A nanobody against a Rieske 2Fe-2S protein from Bacillaceae

Our target is a Rieske 2Fe-2S domain-containing protein from Bacillaceae, possibly just one domain of it, and our starting design is a nanobody. Every structure and outcome here is a computer prediction, and none has been measured.

The target sequence: MKQLVCKVDELASGEMKSFEIRNRKIVLVRNGDEFHAVSGICPHQAALMGEGHLKGTTLTTSEVGHYCYGKDRQIITCPWHHYEFDVTTGVSLFDSEYKLKTYNVEVTNDEVLIDI

The starting design: QVQLQESGGGLVQAGGSLRLSCAGSGRGVTFNTMAWFRQAPGKEREFVSSIRLDLGSTVYRDSVKGRFTIARDNAANAVYLQMNSLKPEDTAVYYCAAFDKRTLREYWGQGTQVTVSS

Co-folded model of the target and the binder:
């Protein structure tokens, strides 16, 4: 069922905001014109993900010994145990034991909706 | 079908105690973590306590450490929150939550009211 979260202009690019929708904590992340919605509850021990941080991560390049910073504002960190998840997929960066639930997002008429 | 049901809420005087229970139903369901959250009128829902069902490790909100104890009973598919030395600021609806990391499902109860009078 689609649920209204906010208007598009309520969240700037590179920011995240926590919402409560139908008794669930949801974190909405904006990156440019893309919005991503993830569970606001870390699957490890129920920390509030909205109290964490958005960041990027170190990526390898084709040149040996060279690294770059990428996925800026696409990685969300858990505030307690530093679990890191890609907000687009929910996949943990370095620990496949945990995955963060994602929700489908739709933007229509300047409104951000999620399917929950 | 998984359902969570809280019980044990009520009215208590400051300094008193209550024990909340949360029972889960559903065959073949294994939760990795169960937790208690609470929400006072006009405030956002906040974390209270959690327990990992595999290791038994616990976490508590700072303001309840030493007063609240979370415990599991895996045979009964239940968790409990023993709340001692209650304060008026503990007044809220208390919600049980359970998380299944394999299916990514979150389960929430309907809540039980705790009211602490001064």
């Amino acid at each position: 069922m689609k649920q209204l979260v906010c208007k598009v202009d309520e969240l700037a690019s590179g920011e995240m905001k926590s919402f409560e929708i139908r008794n669930r904590k949801i974190v909405l992340v904006r990156n440019g014109d893309e919005f991503h919605a993830v569970s606001g509850i870390c699957p490890h021990q129920a920390a509030l993900m909205g109290e964490g941080h958005l960041k990027g991560t170190t990526l390898t390049t084709s040149e040996v010994g060279h690294y770059c910073y990428g996925k800026d504002r696409q990685i969300i960190t858990c505030p307690w145990h530093h679990y890191e998840f890609d907000v687009t997929t929910g996949v943990s960066l370095f620990d496949s034991e945990y995955k963060l639930k994602t929700y489908n997002v739709e933007v229509t008429n300047d409104e951000v909706l999620i399917d929950i | 079908q998984v359902q969570l049901q809280e019980s044990g809420g009520g009215l208590v005087q400051a300094g008193g105690s209550l024990r909340l229970s949360c029972a889960g139903s559903g065959r073949g369901v294994t939760f990795n973590t169960m937790a208690w959250f609470r929400q006072a009128p006009g405030k956002e829902r906040e974390f209270v306590s959690s327990i990992r069902l595999d290791l038994g490790s616990t976490v508590y909100r700072d303001s309840v450490k030493g007063r609240f104890t979370i415990a599991r009973d895996n045979a009964a598919n239940a968790v409990y929150l023993q709340m001692n030395s209650l304060k008026p600021e503990d007044t809220a609806v208390y919600y049980c939550a359970a998380f299944d990391k394999r299916t990514l499902r979150e389960y929430w109860g309907q809540g039980t009211q705790v009211t602490v009078s001064s």

We number residues sequentially along each chain, without an antibody numbering scheme.

Let's look at how the nanobody sits. It gathers around a target loop running from I41 to A46. From CDR1, N32 and T33 hydrogen-bond to the backbone of that loop at P43 and H44. From CDR2, S50 and S57 hydrogen-bond with the target's Q45, R52 does so with H44, and V59 lies against Q45 and W80. The binder's F37, F47 and F99 supply aromatic rings, which between them cover the target's I41, A46 and W80.

On one flank, framework residues E44 and R45 form salt bridges with the target's K25 and E20. Elsewhere, CDR3 reaches the target's stretch from E97 to K101, and its E106 hydrogen-bonds to the target's S39. Each trial edits the working design, meaning the best one so far, and is compared with it.

Trial 1. We begin with F to Y at position 99, in CDR3. The variant underperforms in silico. The phenylalanine rests against the target's I41 and A46, and with tyrosine the model cannot place the binder reliably. One reading is that, with the ring seated on this nonpolar patch, an added hydroxyl has neither room nor a partner. We keep the starting design.

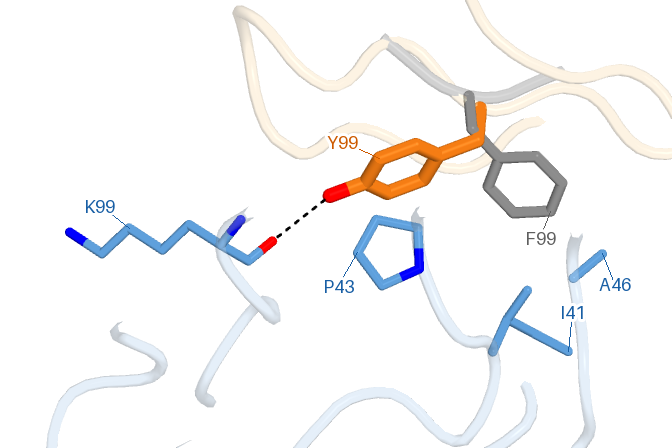
F to Y at binder position 99 near the target's I41, P43, A46 and K99, with the old side chain in gray, the new one in orange and target residues in blue. Throughout, dashed lines are the polar contacts of just the one model drawn; the text follows the consensus of the predictions, so the two can differ.

Trial 2. Also in CDR3, we change L to I at position 104. This edit is predicted to be advantageous. Both side chains lie against the target's K99 and K101, whose long carbon stems can accommodate a nonpolar neighbor. Isoleucine branches closer to the backbone and may fit a little differently, but the unchanged contacts do not explain the gain. The I104 variant becomes the working design.

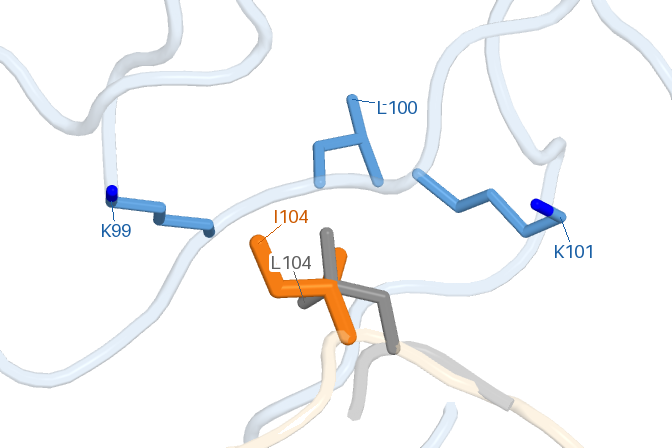
L to I at binder position 104, with the target's K99, L100 and K101.

Trial 3. Now take K to R at position 101 of the binder's CDR3. The modelled interaction gets weaker. Lysine lies along the target's E97 and Y98 and forms a salt bridge with E97, and arginine does just the same. Its broad, flat tip may suit the space less well, though the contacts show no cause. The lysine stays.

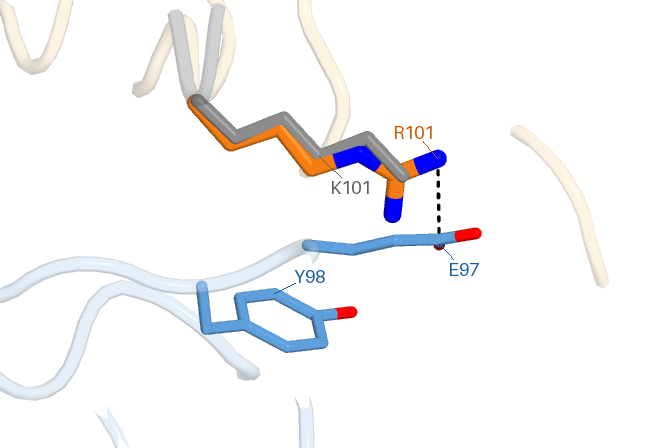
K to R at binder position 101, with the target's E97 and Y98.

Trial 4. In CDR2 we try S to D at position 50, which is predicted to be very damaging. The serine sits against the target's Q45 and hydrogen-bonds to its backbone. With aspartate, no dependable binding arrangement emerges. A likely reason is that this close spot suits a small, neutral hydroxyl, whereas aspartate is larger and brings a charge that is costly to bury. We leave the edit behind.

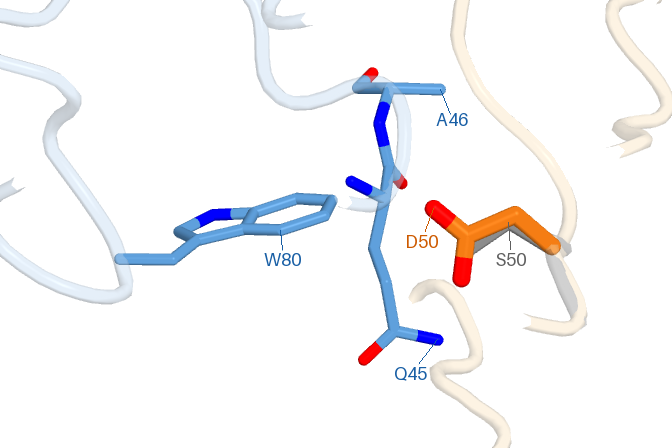
S to D at binder position 50, overlaid on the earlier design's pose, with the target's Q45, A46 and W80.

Trial 5. Next comes A to Y at position 35, in CDR1. We expect a much weaker binder from this one. The alanine only grazes the target's A46, and the tyrosine variant has no pose we can trust. Light contact need not mean spare room: a large ring here probably crowds the target loop or the binder's own side chains. Alanine remains.

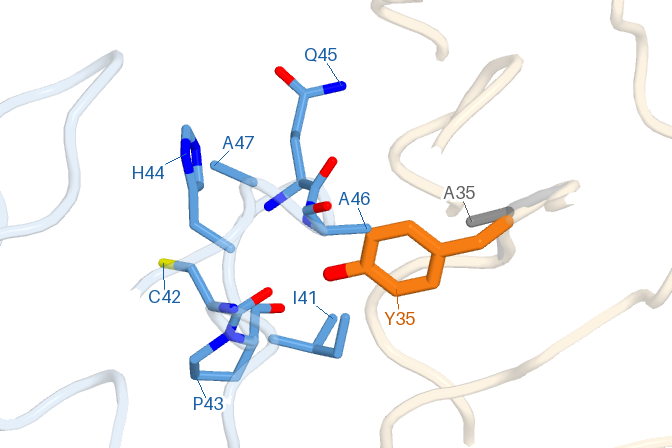
A to Y at binder position 35, overlaid on the earlier design's pose, with target residues I41 through A47.

Trial 6. Back in CDR2, we change I to L at position 51, and the edit is expected to hurt. Either residue merely brushes the target's Q45. Elsewhere, the binder's N32 gains a hydrogen bond to the target's H44 backbone and S57 gains one to Q45, while I104 loses touch with the target's K101. Position 51 may matter mainly for supporting CDR2, so that changing its shape shifts other residues. We stay with isoleucine.

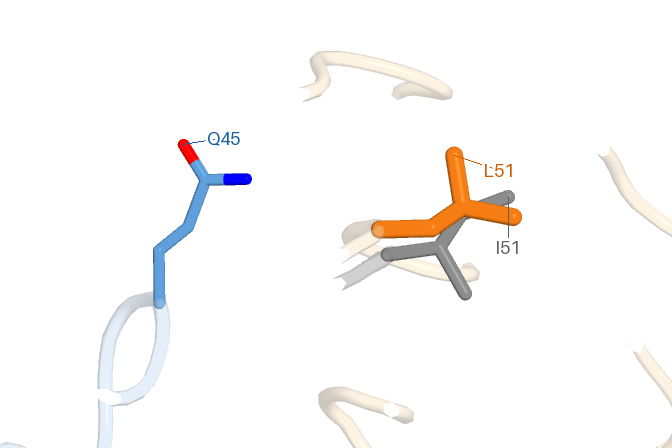
I to L at binder position 51, with the target's Q45.

Trial 7. Here we make two edits, T to K at position 33 in CDR1 and F to M at position 99 in CDR3. Together they underperform badly in silico. The threonine hydrogen-bonds to the target's H44 backbone and lies against Q45, while the phenylalanine covers I41 and A46. The model cannot settle on a complex for the variant. A long, charged lysine may not fit, and a flexible methionine may be a poor substitute for a ring, but we cannot divide the blame. Neither edit is kept.

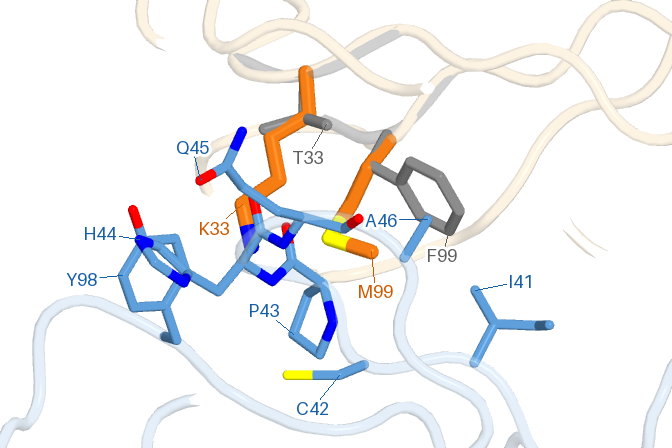
T to K at binder position 33 and F to M at position 99, overlaid on the earlier design's pose, with the target's I41 through A46 and Y98.

Trial 8. This time it is I to Y at position 51. The result is expected to be a weaker binder. Isoleucine's faint touch on the target's Q45 disappears, and tyrosine finds no lasting partner on the target. New hydrogen bonds appear from the binder's R45 backbone to the target's E20 and from S57 to Q45, yet they do not compensate. As with leucine, we might suspect altered support for CDR2. The working design is unchanged.

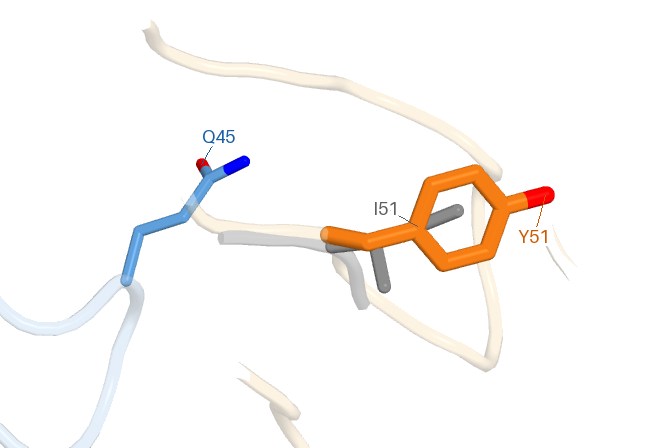
I to Y at binder position 51, with the target's Q45.

Trial 9. We combine N to H at position 32 in CDR1 with R to D at position 52 in CDR2. The modelled interaction gets far weaker. In the working design, the asparagine hydrogen-bonds to the target's P43 backbone, and the arginine stretches across H44 and Q45, hydrogen-bonding to H44. The variant's placement is uncertain. Aspartate both shortens the side chain and reverses its charge, which could cost that hold on the loop, but the histidine may contribute too. We discard the pair.

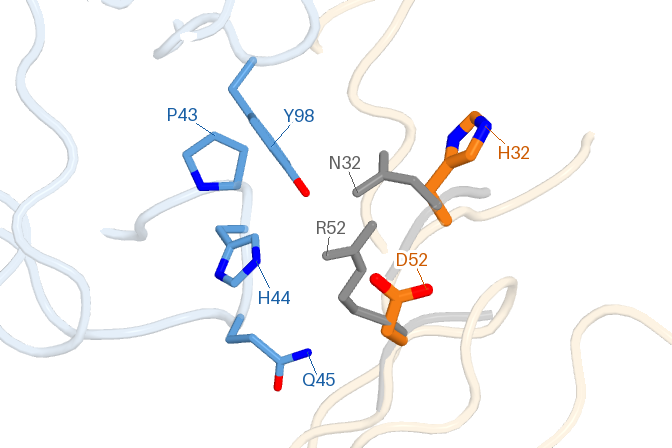
N to H at binder position 32 and R to D at position 52, with the target's P43, H44, Q45 and Y98.

Trial 10. Within CDR2, we pair S to A at position 50 with R to K at position 52. The combination is predicted to be highly damaging. The original residues hydrogen-bond to the target's Q45 backbone and to H44, respectively, and without them the model finds no convincing fit. Alanine lacks the hydroxyl, and lysine keeps the charge but lacks arginine's flat hydrogen-bonding group. Either loss could be responsible, so even these mild-looking edits are set aside.

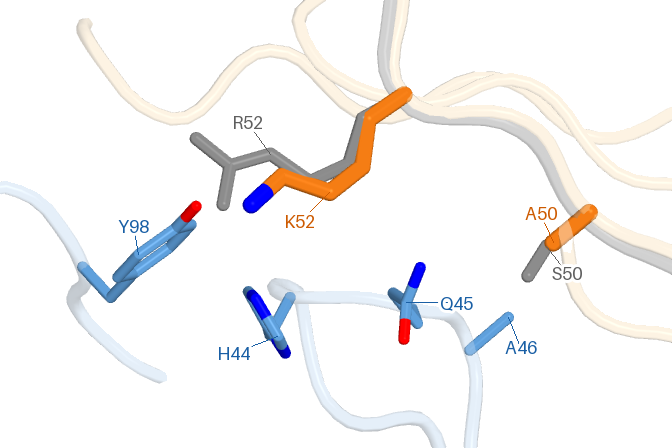
S to A at binder position 50 and R to K at position 52, with the target's H44, Q45, A46 and Y98.

Trial 11. Consider I to V at position 51. It is predicted to be tolerated, with essentially no change. Valine skims the target's Q45 as isoleucine does, although the binder's R45 loses a backbone hydrogen bond to the target's K25. Valine and isoleucine both branch at the beta carbon, while leucine and tyrosine do not, which suggests that this shape is what the position prefers. With nothing gained, we keep isoleucine.

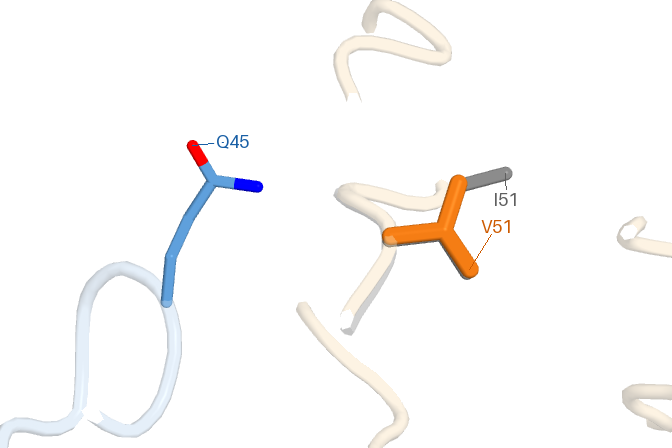
I to V at binder position 51, with the target's Q45.

Trial 12. Further along CDR2, we change S to D at position 57. This is expected to hurt a great deal. The serine hydrogen-bonds to the target's Q45 through its own backbone, and the aspartate variant cannot be positioned with confidence. Aspartate could in principle make the same bond, so the contact alone does not explain this. Its charge or bulk may disturb the local shape of CDR2. Serine stays.

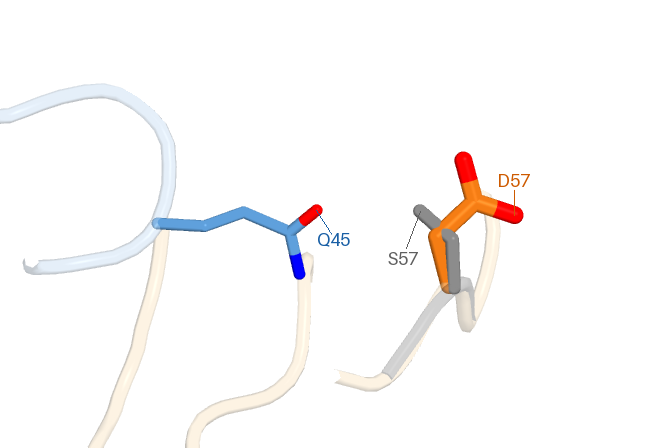
S to D at binder position 57, overlaid on the earlier design's pose, with the target's Q45.

Trial 13. Now we make a single edit, R to T at position 52. It underperforms the working design in silico. Arginine spans the target's H44 and Q45 and hydrogen-bonds to H44, whereas threonine leaves the pose unresolved and is probably too short to do that job. With no second edit involved, we have direct support for arginine here, and we retain it.

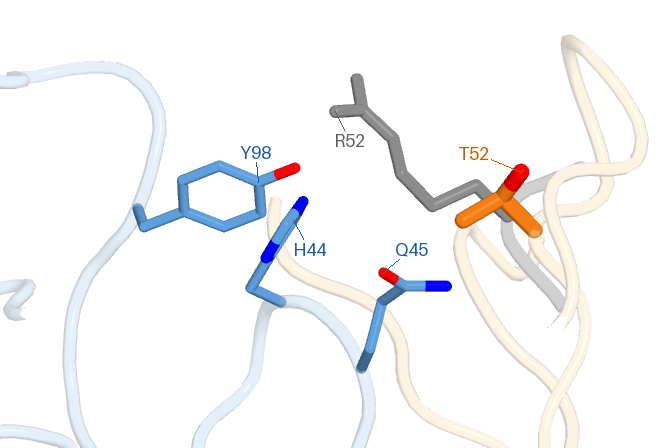
R to T at binder position 52, with the target's H44, Q45 and Y98.

Trial 14. At the base of CDR3, we change A to W at position 97. The variant outperforms the working design in silico by a wide margin. Alanine makes no sustained contact with the target, but tryptophan reaches I41 and A46, plausibly filling a gap over this nonpolar patch. The interface adjusts around it. The binder's W108 now meets I41 as F99 leaves it, and T33 takes over from N32 in hydrogen-bonding to the target's P43 backbone. The salt bridge from the binder's E44 to the target's K25 is lost. We carry W97 forward, alongside I104.

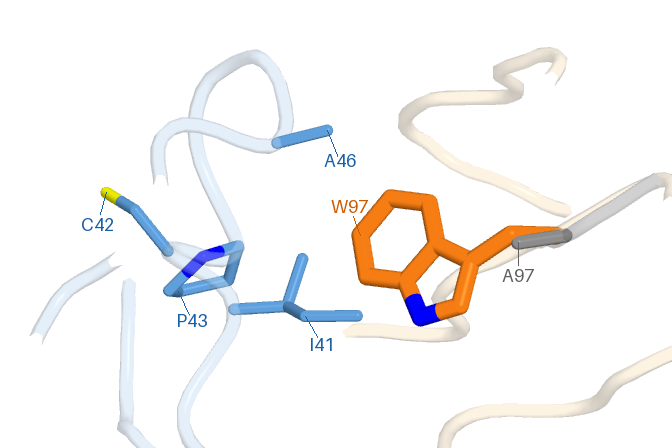
A to W at binder position 97, with the target's I41, C42, P43 and A46.

Trial 15. On this background, we repeat F to Y at position 99. The modelled interaction stays about the same. Phenylalanine now rests on the target's P43, and tyrosine keeps that contact while adding a hydrogen bond to the target's K99 backbone. The binder's E44 regains its salt bridge with K25, and R45 lies against the target's N23. Compare trial 1: with W97 covering the nonpolar patch, the ring seems to sit where a hydroxyl can be accommodated. Still, there is no predicted gain, so F99 stays.

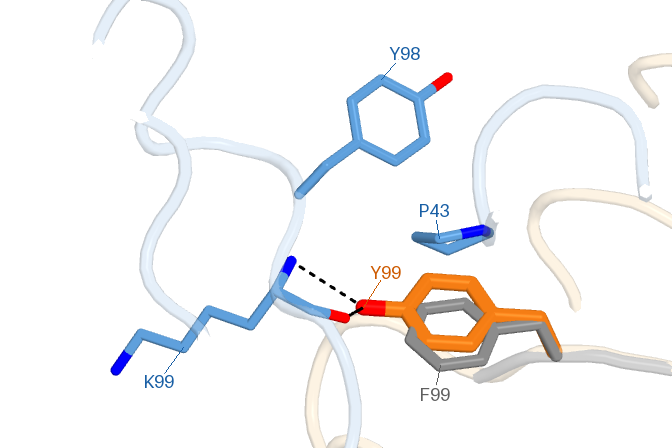
F to Y at binder position 99, with the target's P43, Y98 and K99.

Trial 16. Next is W to S at position 97, which is expected to give a far weaker binder. Tryptophan covers the target's I41 and A46, and with serine the model no longer arrives at a reliable complex. A small polar residue presumably leaves that patch uncovered. Together with the result for alanine, this argues for a large nonpolar surface here. We hold on to tryptophan.

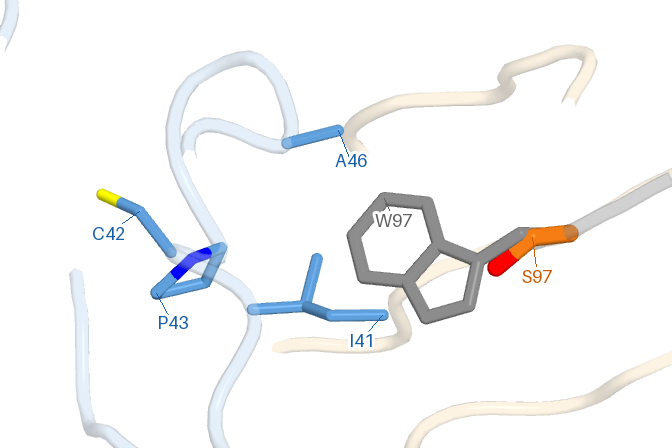
W to S at binder position 97, overlaid on the earlier design's pose, with the target's I41, C42, P43 and A46.

Trial 17. In CDR3 we combine I to R at position 104 with R to N at position 105. The modelled interaction gets stronger. Isoleucine lies against the target's K99 and K101. Arginine keeps K99, trades K101 for E97, and hydrogen-bonds to the target's S96 backbone. Position 105 has no persistent target contact before or after. Elsewhere, the binder's N32 gains a hydrogen bond to the target's Y98 as R52 loses one, and E44 recovers its salt bridge with K25 while coming close to the like-charged E20. Arginine's reach is an appealing explanation, but neither edit is tested alone. Both enter the working design.

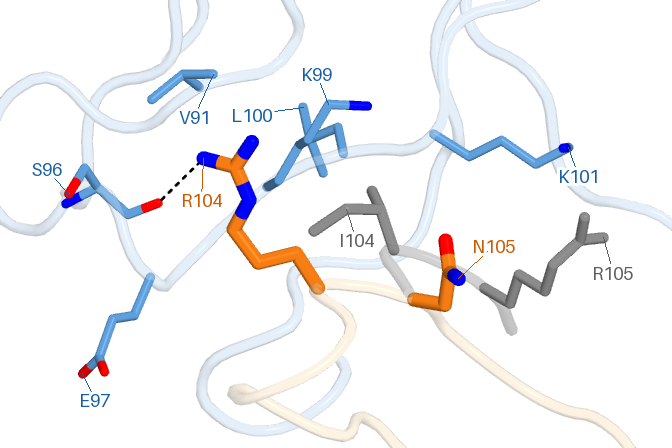
I to R at binder position 104 and R to N at position 105, with the target's V91, S96, E97, K99, L100 and K101.

That makes the trial 17 design our best overall. It differs from the start by A to W at position 97, L to R at position 104 and R to N at position 105. It is expected to be a much stronger binder, and its interface is modelled with confidence.

The final design: QVQLQESGGGLVQAGGSLRLSCAGSGRGVTFNTMAWFRQAPGKEREFVSSIRLDLGSTVYRDSVKGRFTIARDNAANAVYLQMNSLKPEDTAVYYCWAFDKRTRNEYWGQGTQVTVSS

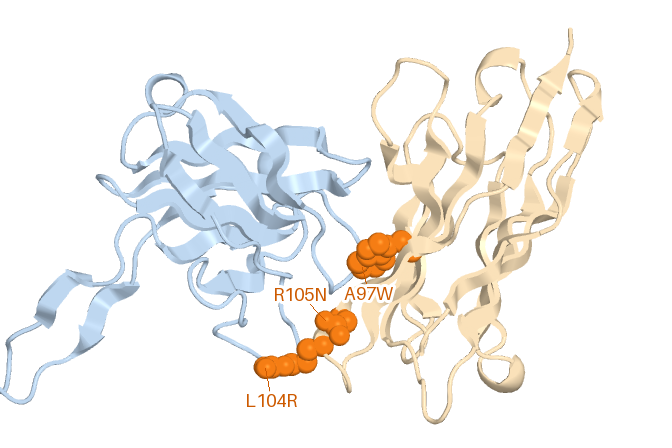
The whole final complex, with the target in pale blue, the binder in pale orange and the side chains that differ from the start as orange spheres.

So what does this target want? Above all, the predictions favor aromatic cover for its I41, P43 and A46. Tryptophan at binder position 97 gives the clearest gain, with F37, F47 and W108 also lying on this patch. Position 99 accepts phenylalanine, or tyrosine once W97 is present.

Around the target's H44 and Q45, the predictions favor keeping the binder's hydrogen-bonding set: T33, small neutral serines at 50 and 57, and a long arginine at 52. Beside these, they favor alanine at 35 and a beta-branched residue at 51. Toward the target's D95 to K99, they favor lysine at binder position 101, which forms salt bridges with D95 and E97 in the final design, and arginine at 104 paired with asparagine at 105.

The predictions steer us away from aspartate at binder positions 50 and 57, a bulky ring at 35, leucine or tyrosine at 51, arginine at 101, and short side chains at 52 or 97. They also caution against judging an edit by its new hydrogen bonds, since several variants gain them with no predicted benefit.